# Designing a minibinder for an exposed strand of the helicase YoaA

An exposed β-strand poses a mixed chemical problem: its backbone offers hydrogen bonds that demand precise alignment, while the side chains around it can be oily or charged. The site on YoaA, a DinG family ATP-dependent helicase from Staphylococcus, has a hydrophobic middle with basic residues at one end and acidic residues at the other.

Target sequence: MGMATYAVVDLETTGNQLDFDDIIQIGITFVRNNQIIDTYHSMIRTNLEIPPFIQALTSIEENMLQQAPYFNQVAQEIYDKIKDCIFVAHNVDFDLNFIKKAFKDCNIQYRPKKVIDTLEIFKIAFPTDKSYH

Starting binder sequence: MLDLEELVDKAFDYAEKELKDDEDYQVIIYVKPLDKDKDNDKDKPKHSLKVEVKNENRIYRLNILIYGSDSIDEILKEIDEFLKKIK

A model of the two together, with the target as the first chain:
Amino acid sequence: MGMATYAVVDLETTGNQLDFDDIIQIGITFVRNNQIIDTYHSMIRTNLEIPPFIQALTSIEENMLQQAPYFNQVAQEIYDKIKDCIFVAHNVDFDLNFIKKAFKDCNIQYRPKKVIDTLEIFKIAFPTDKSYH
Amino acid sequence: MLDLEELVDKAFDYAEKELKDDEDYQVIIYVKPLDKDKDNDKDKPKHSLKVEVKNENRIYRLNILIYGSDSIDEILKEIDEFLKKIK
Repeated sequence: MGMATYAVVDLETTGNQLDFDDIIQIGITFVRNNQIIDTYHSMIRTNLEIPPFIQALTSIEENMLQQAPYFNQVAQEIYDKIKDCIFVAHNVDFDLNFIKKAFKDCNIQYRPKKVIDTLEIFKIAFPTDKSYH
Repeated sequence: MLDLEELVDKAFDYAEKELKDDEDYQVIIYVKPLDKDKDNDKDKPKHSLKVEVKNENRIYRLNILIYGSDSIDEILKEIDEFLKKIK
């Protein structure tokens, strides 16, 4: 069957400034035929301090990241999983721009041809659904 | 009831068909639910739909309000007409 796979991406970052902030958590839910067929989750190590406001908002503290990979250590795995998927996020410009920059910093050009801003097209509940950033 | 996943999936299929000669395009579909406090008001839109097609030089946008009485075929026809104007 030629049904599309949707990669529903949810990122946590150290802040909202693309040039200065890092991804610290990535969650991806893969959907095909209105069913979850796979998931991916990783904390992402950063050399930046996590501002107290971000720690309060995300519940992510620096000690939770000490055993996490840097993005470049998981970049190829993530890319191979999402390169042929429709990219989906709430407020998609945020998540898409952050992940594109993270890939670019690893010399991977990620240019999804099909992108959706919303989770409400699916009839299923997502375990980590967030309706704002 | 309109199936938004079917609509979006078919909209992407139409884009691939109409834009196949432009390898460097990106299609972004925005679907926003509108206030549901007034149920079953057929005169109020249920969703807003934006279709954005962009490449290195240009951005094209279509904005559609989706009402409860709209069919997928009617919405896709409007999307197809938009895509044909881009070529």

All structures here are models, and every effect on binding comes from a computed assessment of the interface rather than from an experiment.

In the 87-residue starting design, the binder's first strand pairs through Val27, Ile29 and Val31 with the backbone of target Lys113, Val115 and Asp117. Its first helix lays Leu4, Val8 and Phe12 over target Ile86, Ile116 and Ile121. Each variant is compared with its parent, the best design up to that point.

## D9E

D9E, in the first helix, is predicted to boost binding. Binder Asp9 only grazes target Ala4 and Tyr6, whereas glutamate rests against Tyr6 and hydrogen-bonds to it. The extra methylene probably supplies the necessary reach. The change is carried forward.

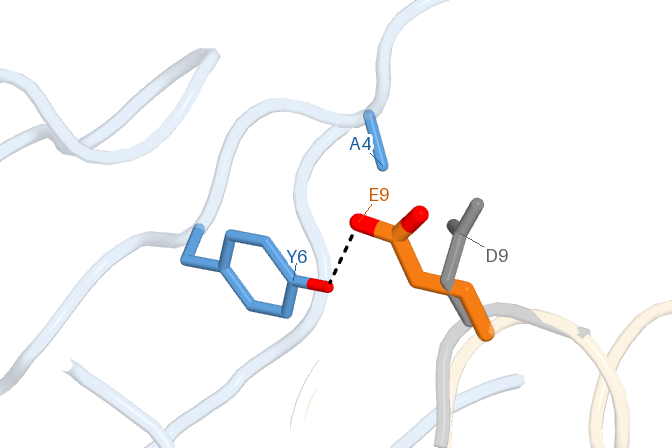
D9E beside target Ala4 and Tyr6, with the old side chain in gray, the new one in orange and target residues in blue. Dashes in these pictures mark polar contacts in a single prediction; the text follows the consensus of the predictions, so the two can differ.

## L4V/V8I/F12L/V31A

L4V/V8I/F12L/V31A is predicted to be very harmful and is discarded. In the parent, the three helix residues cover the target's isoleucines, and binder Val31 lies against target Thr118. The variant cannot be placed reliably on the target. Most of these changes shrink a side chain, so lost hydrophobic coverage is a plausible cause.

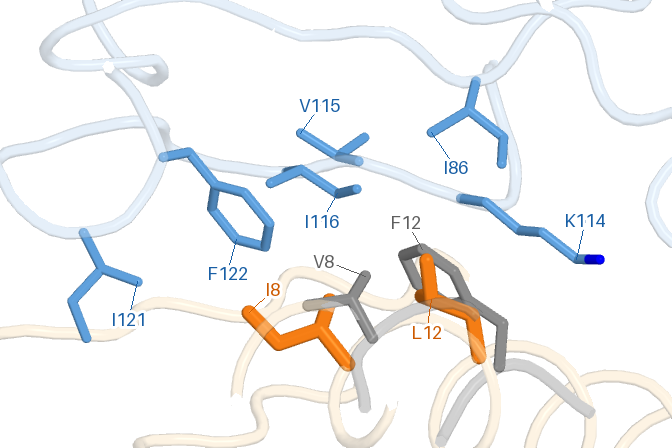
F12L and V8I near target Ile86, Lys114, Ile116 and Ile121.

## L4I/F12W

L4I/F12W is predicted to diminish binding sharply, so the parent stays. Binder Leu4 normally meets target Ile121, while Phe12 sits among target Ile86, Lys114 and Ile116. No dependable complex emerges for the variant. The larger indole or the β-branched isoleucine may fit poorly, but their effects cannot be separated.

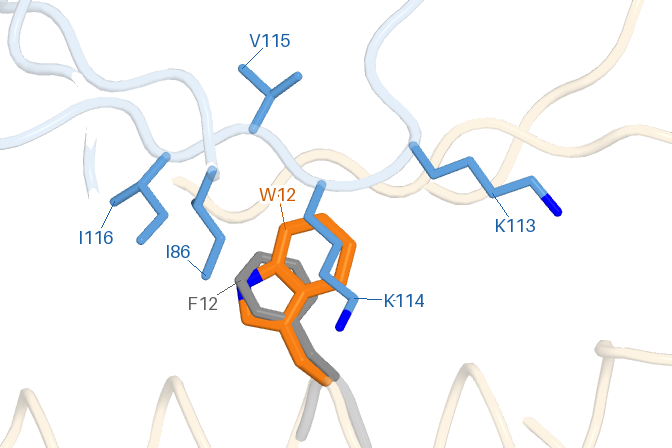
F12W laid onto the parent's pose, near target Ile86, Lys114 and Ile116.

## K32E

Predicted binding is essentially unchanged by K32E, which is not retained. Neither side chain at this first-strand position holds a contact with the target. Binder Glu16 stops leaning on target Lys114, at no evident cost.

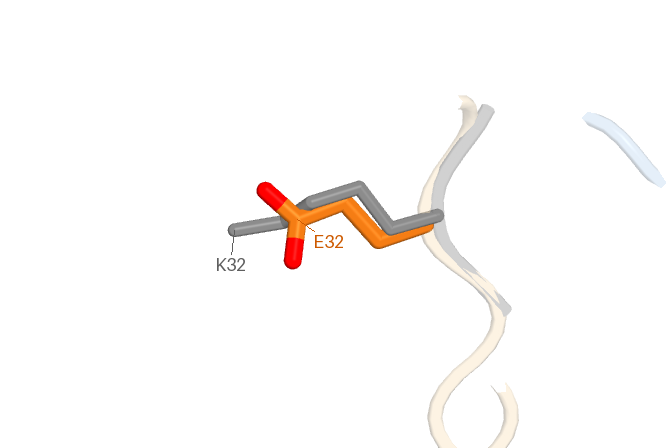
K32E, with no target residue close enough to be drawn.

## E16G/Q26R

Together, E16G/Q26R are predicted to diminish binding greatly, and both are dropped. In the parent, binder Glu16 forms a salt bridge with target Lys114, while Gln26 hydrogen-bonds to the backbone of target Pro112 and touches Val115. The variant's placement is uncertain. Glycine cannot keep the salt bridge and may loosen the helix, and arginine may be repelled by the site's basic end.

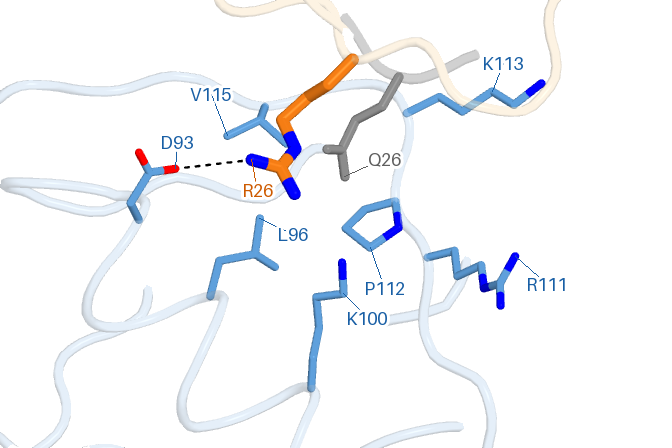
Q26R near target Lys100, Arg111, Pro112 and Val115.

## N63P

N63P is predicted to be harmless, but it brings no gain and is left out. Proline can disrupt a sheet, yet this position in the binder's third strand has no lasting contact with the target before or after the change.

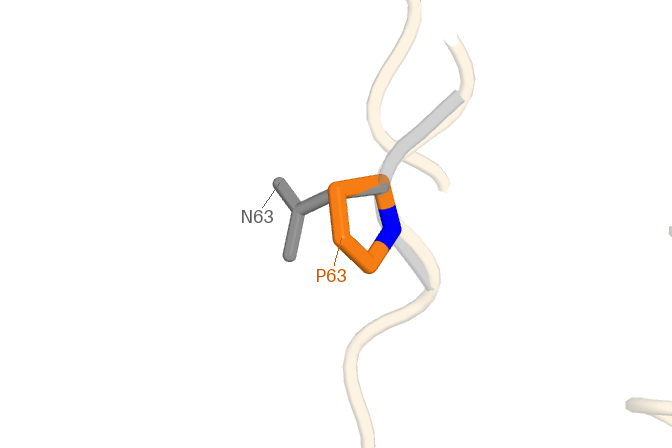
N63P, with no target residue near enough to appear.

## I29L/V31I

The pair I29L/V31I is predicted to be helpful and enters the parent. Both first-strand positions keep their backbone hydrogen bonds, and Ile31 lies against target Thr118 as valine does. Between them, binder Tyr30 gains packing against target Asp93. The strand may settle more snugly, though neither change can be credited alone.

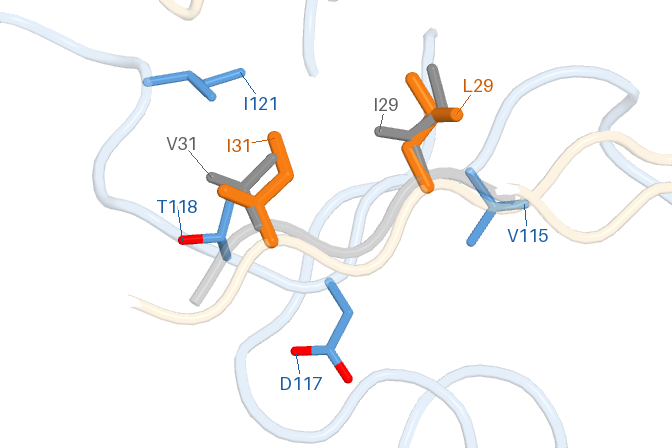
I29L and V31I alongside target Val115, Asp117, Thr118 and Ile121.

## L29Y/Y30F

With L29Y/Y30F, predicted binding falls steeply, and the variant is rejected. In the parent, Leu29 pairs with target Val115 and Asp117, and Tyr30 hydrogen-bonds to target Asp93. The variant yields no trustworthy arrangement. Phenylalanine lacks the hydroxyl for that bond, and a ring at position 29 may crowd the paired strands.

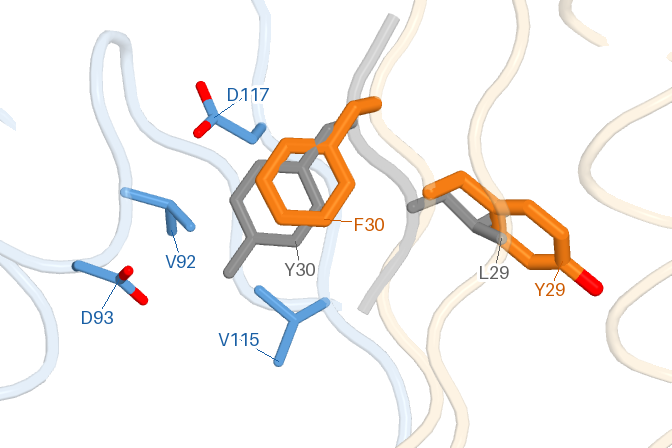
L29Y and Y30F near target Val92, Asp93, Val115 and Asp117.

## D3Y/Y30N

D3Y/Y30N is predicted to be strongly harmful and is not kept. Binder position 3, in a loop, has no persistent partner in parent or variant. Asn30 touches and hydrogen-bonds to target Asp117 but gives up tyrosine's contacts with Asp93, which suggests that its shorter reach is the problem.

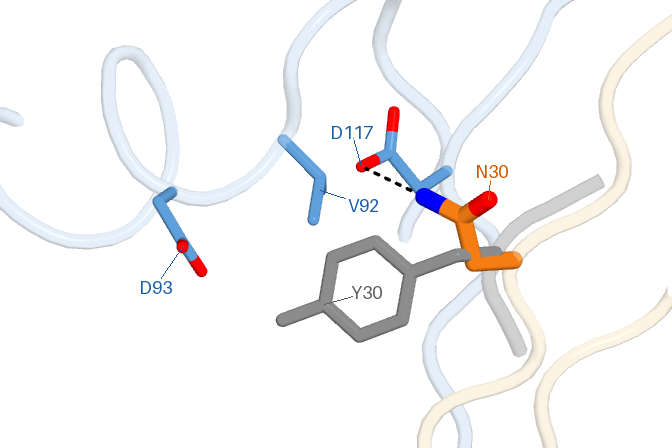
Y30N beside target Val92, Asp93 and Asp117.

## V27L/I28T/K42E/H47Y

V27L/I28T/K42E/H47Y is predicted to boost binding, and all four changes are carried forward. Leu27 preserves the strand pairing, and Thr28 still rests on target Val115. Neither Glu42, in a loop, nor Tyr47, in the second strand, holds a target contact.

Nearby, binder Tyr25 comes to lie on target Lys113, and Gln26 moves its hydrogen bond from target Pro112 to Lys100, while binder Lys54 loses a backbone bond to target Arg111. This rearrangement may underlie the gain, but no single change is isolated.

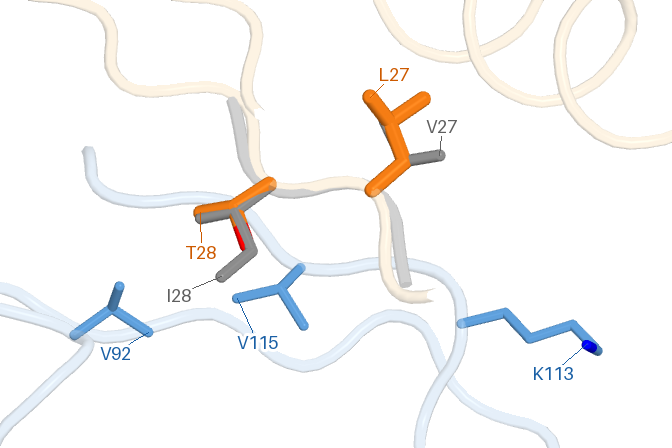
V27L and I28T next to target Val92, Lys113 and Val115.

## K32E in the updated parent

In this background, K32E is predicted to diminish binding and is set aside. Position 32 still has no stable partner, although binder Tyr30 loses its packing against target Asp93. Direct contacts do not explain why the same change is neutral in the earlier parent.

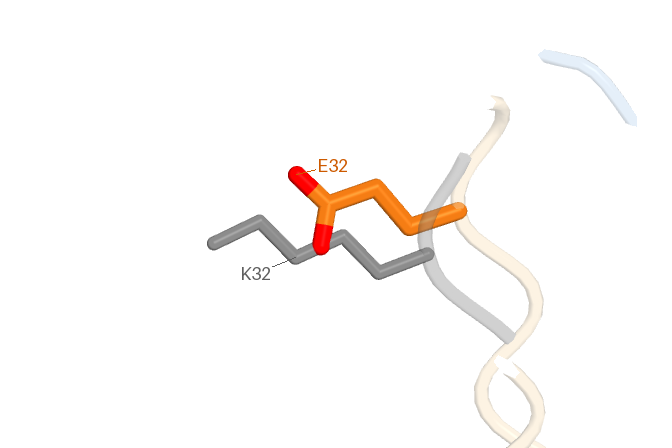
K32E in the updated parent, with no target residue within drawing range.

## L4I/E5M/Y14L/P33G

The combination L4I/E5M/Y14L/P33G is predicted to be harmful, leaving the parent in place. In the helix, Met5 gains contact with target Tyr6 and Ile121, but Ile4 only skims Ile121, and position 14 stays out of the interface. Gly33 gives up most of proline's contact with target Glu120, and binder Tyr30 no longer leans on Asp93. These losses apparently outweigh the added methionine surface.

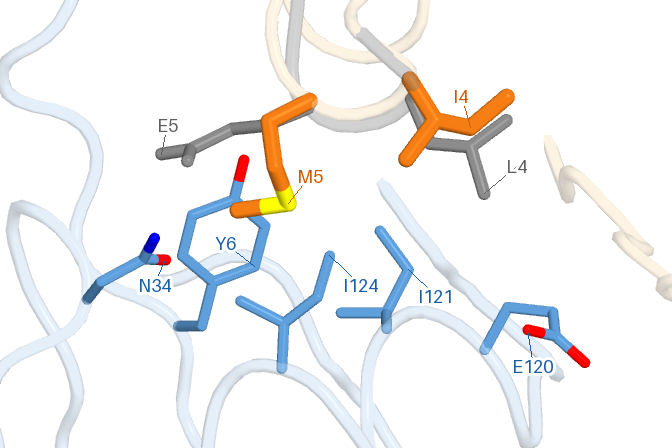
L4I and E5M near target Tyr6, Glu120, Ile121 and Ile124.

## E23L/I31R

E23L/I31R is predicted to diminish binding severely and is dropped. Arg31 forms a salt bridge with target Glu120 but forfeits the backbone bonds to Asp117 and Thr118. Loop residue 23 loses its backbone bond to target Lys113, and binder Glu9 and Phe12 leave target Tyr6 and Ile86, respectively. Although binder Glu16 and Gln26 regain earlier contacts, these seem poor compensation for the lost pairing and packing.

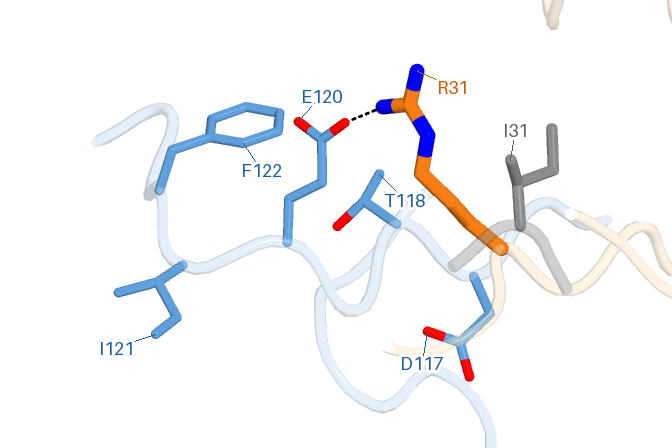
I31R among target Asp117, Thr118, Glu120 and Ile121.

## V8I

On its own, V8I is predicted to be harmful, so valine stays. Binder Val8 touches both target Ile116 and Ile121, whereas isoleucine keeps only Ile116. Packing also lapses between binder Glu9 and target Tyr6, and between binder Ile31 and target Thr118. One extra carbon may be enough to shift the helix.

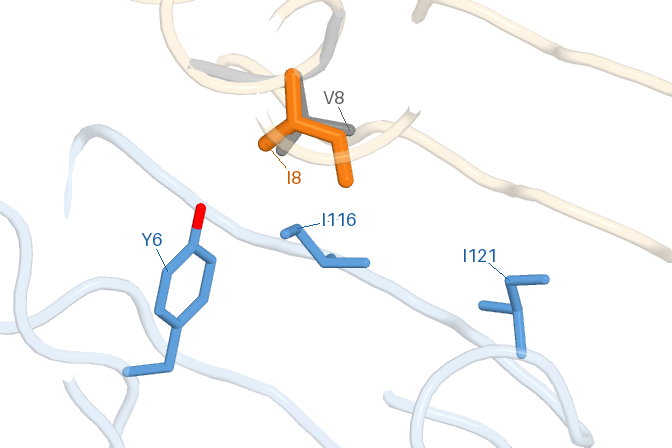
V8I near target Tyr6, Ile116 and Ile121.

## V8I/K32E

V8I/K32E is predicted to diminish binding and is not adopted. Ile8 again misses target Ile121, binder Glu9 stops resting on target Tyr6, and binder Tyr30 loses both its hydrogen bond and its packing with Asp93. The result agrees with each change tested separately in this parent.

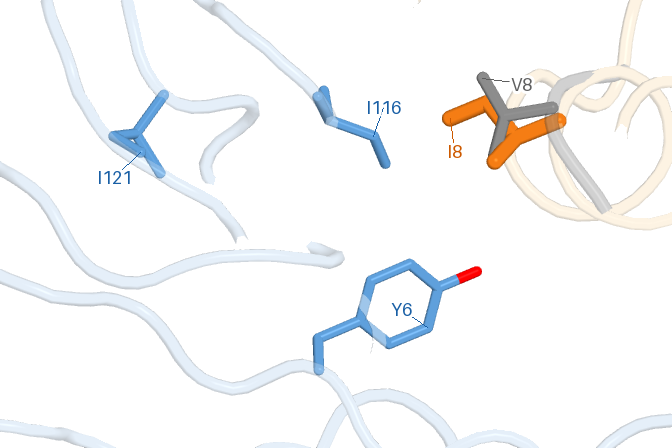
V8I in the double variant, beside target Tyr6, Ile116 and Ile121.

## D24T

The single change D24T is predicted to be very harmful, and aspartate is retained. From its loop, binder Asp24 forms a salt bridge with target Arg111, while neutral threonine finds no regular partner. A salt bridge returns between binder Glu16 and target Lys114 without offsetting the loss, implying that the pairing with Arg111 is especially valuable.

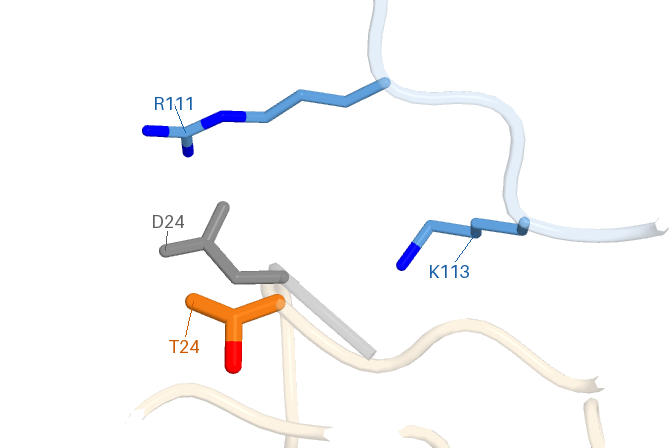
D24T beside target Arg111 and Lys113.

## V8I/E9L/L27W/I31H

For V8I/E9L/L27W/I31H, predicted binding is greatly diminished, and the parent stands. Trp27 keeps its backbone pairing, but His31 loses the bonds to target Asp117 and Thr118. Leu9 cannot hydrogen-bond to target Tyr6, although binder Glu5 takes over that role. Ile8 keeps only target Ile116, and binder Phe12 and Pro33 slip off Ile116 and Glu120, respectively. The damage is probably shared between helix and strand.

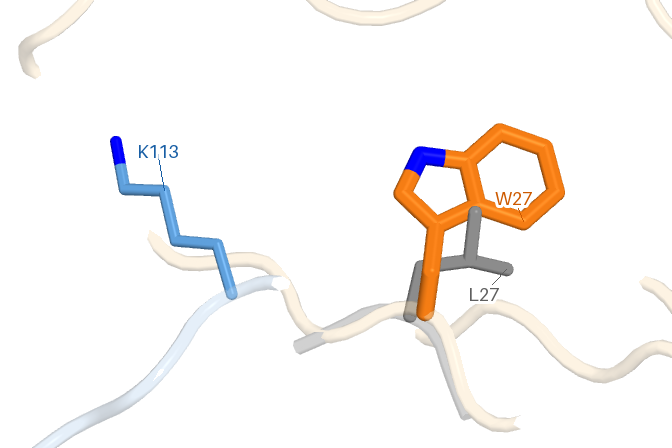
L27W next to target Lys113.

## V8F/Y25V

V8F/Y25V is predicted to be highly harmful and is discarded. In the parent, Val8 fits against target Ile116 and Ile121, and loop residue Tyr25 lies along target Lys113. The modelled complex is too uncertain to show new contacts. Phenylalanine may overfill a space that seems tight even for isoleucine, and valine offers less surface than tyrosine.

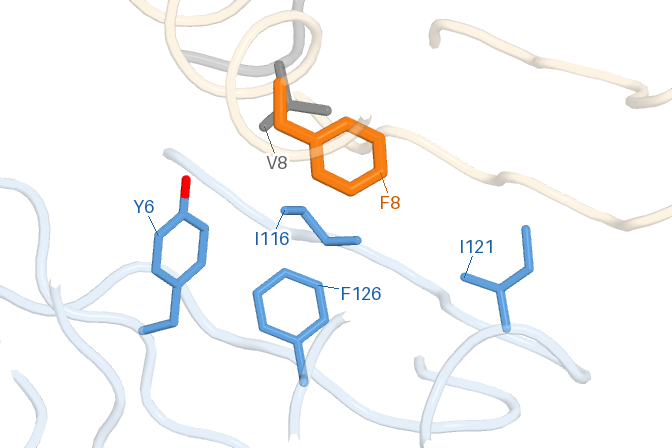
V8F among target Tyr6, Ile116, Ile121 and Phe126.

## E16N/E23Q/Y25V/Q26R

E16N/E23Q/Y25V/Q26R is predicted to diminish binding drastically and is not carried forward. In the parent, Glu16 brushes target Lys114, Glu23 and Tyr25 engage Lys113, and Gln26 hydrogen-bonds to Lys100. No credible binding mode is found for the variant. Removing two acids and adding an arginine plausibly spoils the charge match with these lysines.

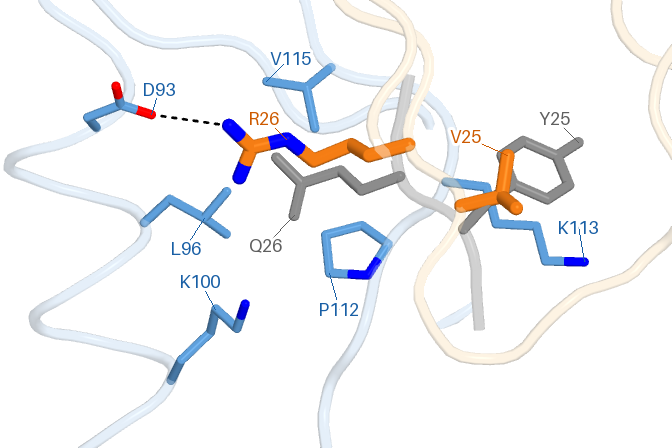
Y25V and Q26R near target Lys100, Pro112, Lys113 and Val115.

## The design with D9E/V27L/I28T/I29L/V31I/K42E/H47Y

The best design overall carries these seven changes. It is predicted to bind far better than the starting design, and its interface is modelled with confidence.

Final binder sequence: MLDLEELVEKAFDYAEKELKDDEDYQLTLYIKPLDKDKDNDEDKPKYSLKVEVKNENRIYRLNILIYGSDSIDEILKEIDEFLKKIK

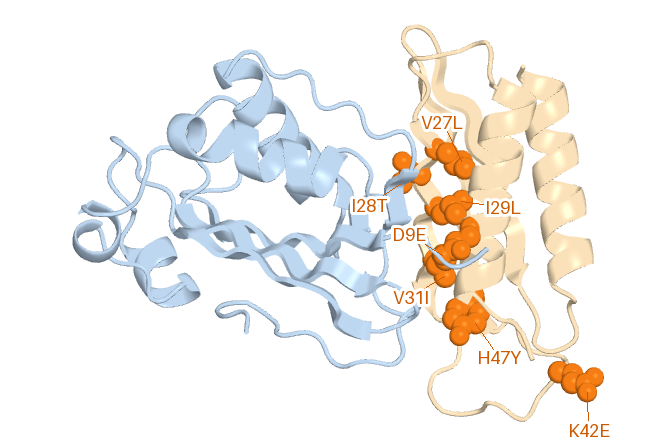
The final complex, with the target in pale blue, the binder in pale orange and side chains that differ from the start as orange spheres.

## What the target asks of a binder

The predictions favor a binder strand that pairs with the target backbone from Lys113 to Thr118, with aliphatic side chains at binder positions 27, 29 and 31. Tyrosine at 30 supplies the length and hydroxyl to reach target Asp93, and Pro33 covers target Glu120. In the helix, they favor Leu4, a compact Val8 and Phe12 over the target's isoleucines, with Glu9 reaching target Tyr6. At the basic end, they favor an acid at 24 for target Arg111, tyrosine at 25 against Lys113 and neutral glutamine at 26 for Lys100.

The clearest things to avoid, each predicted from a single change, are enlarging Val8, removing the charge of Asp24 and, in the final background, placing glutamate at 32. Arginine at 26, arginine or histidine at 31, and replacements for Phe12 or Tyr30 also look unfavorable, though that evidence comes only from combined changes.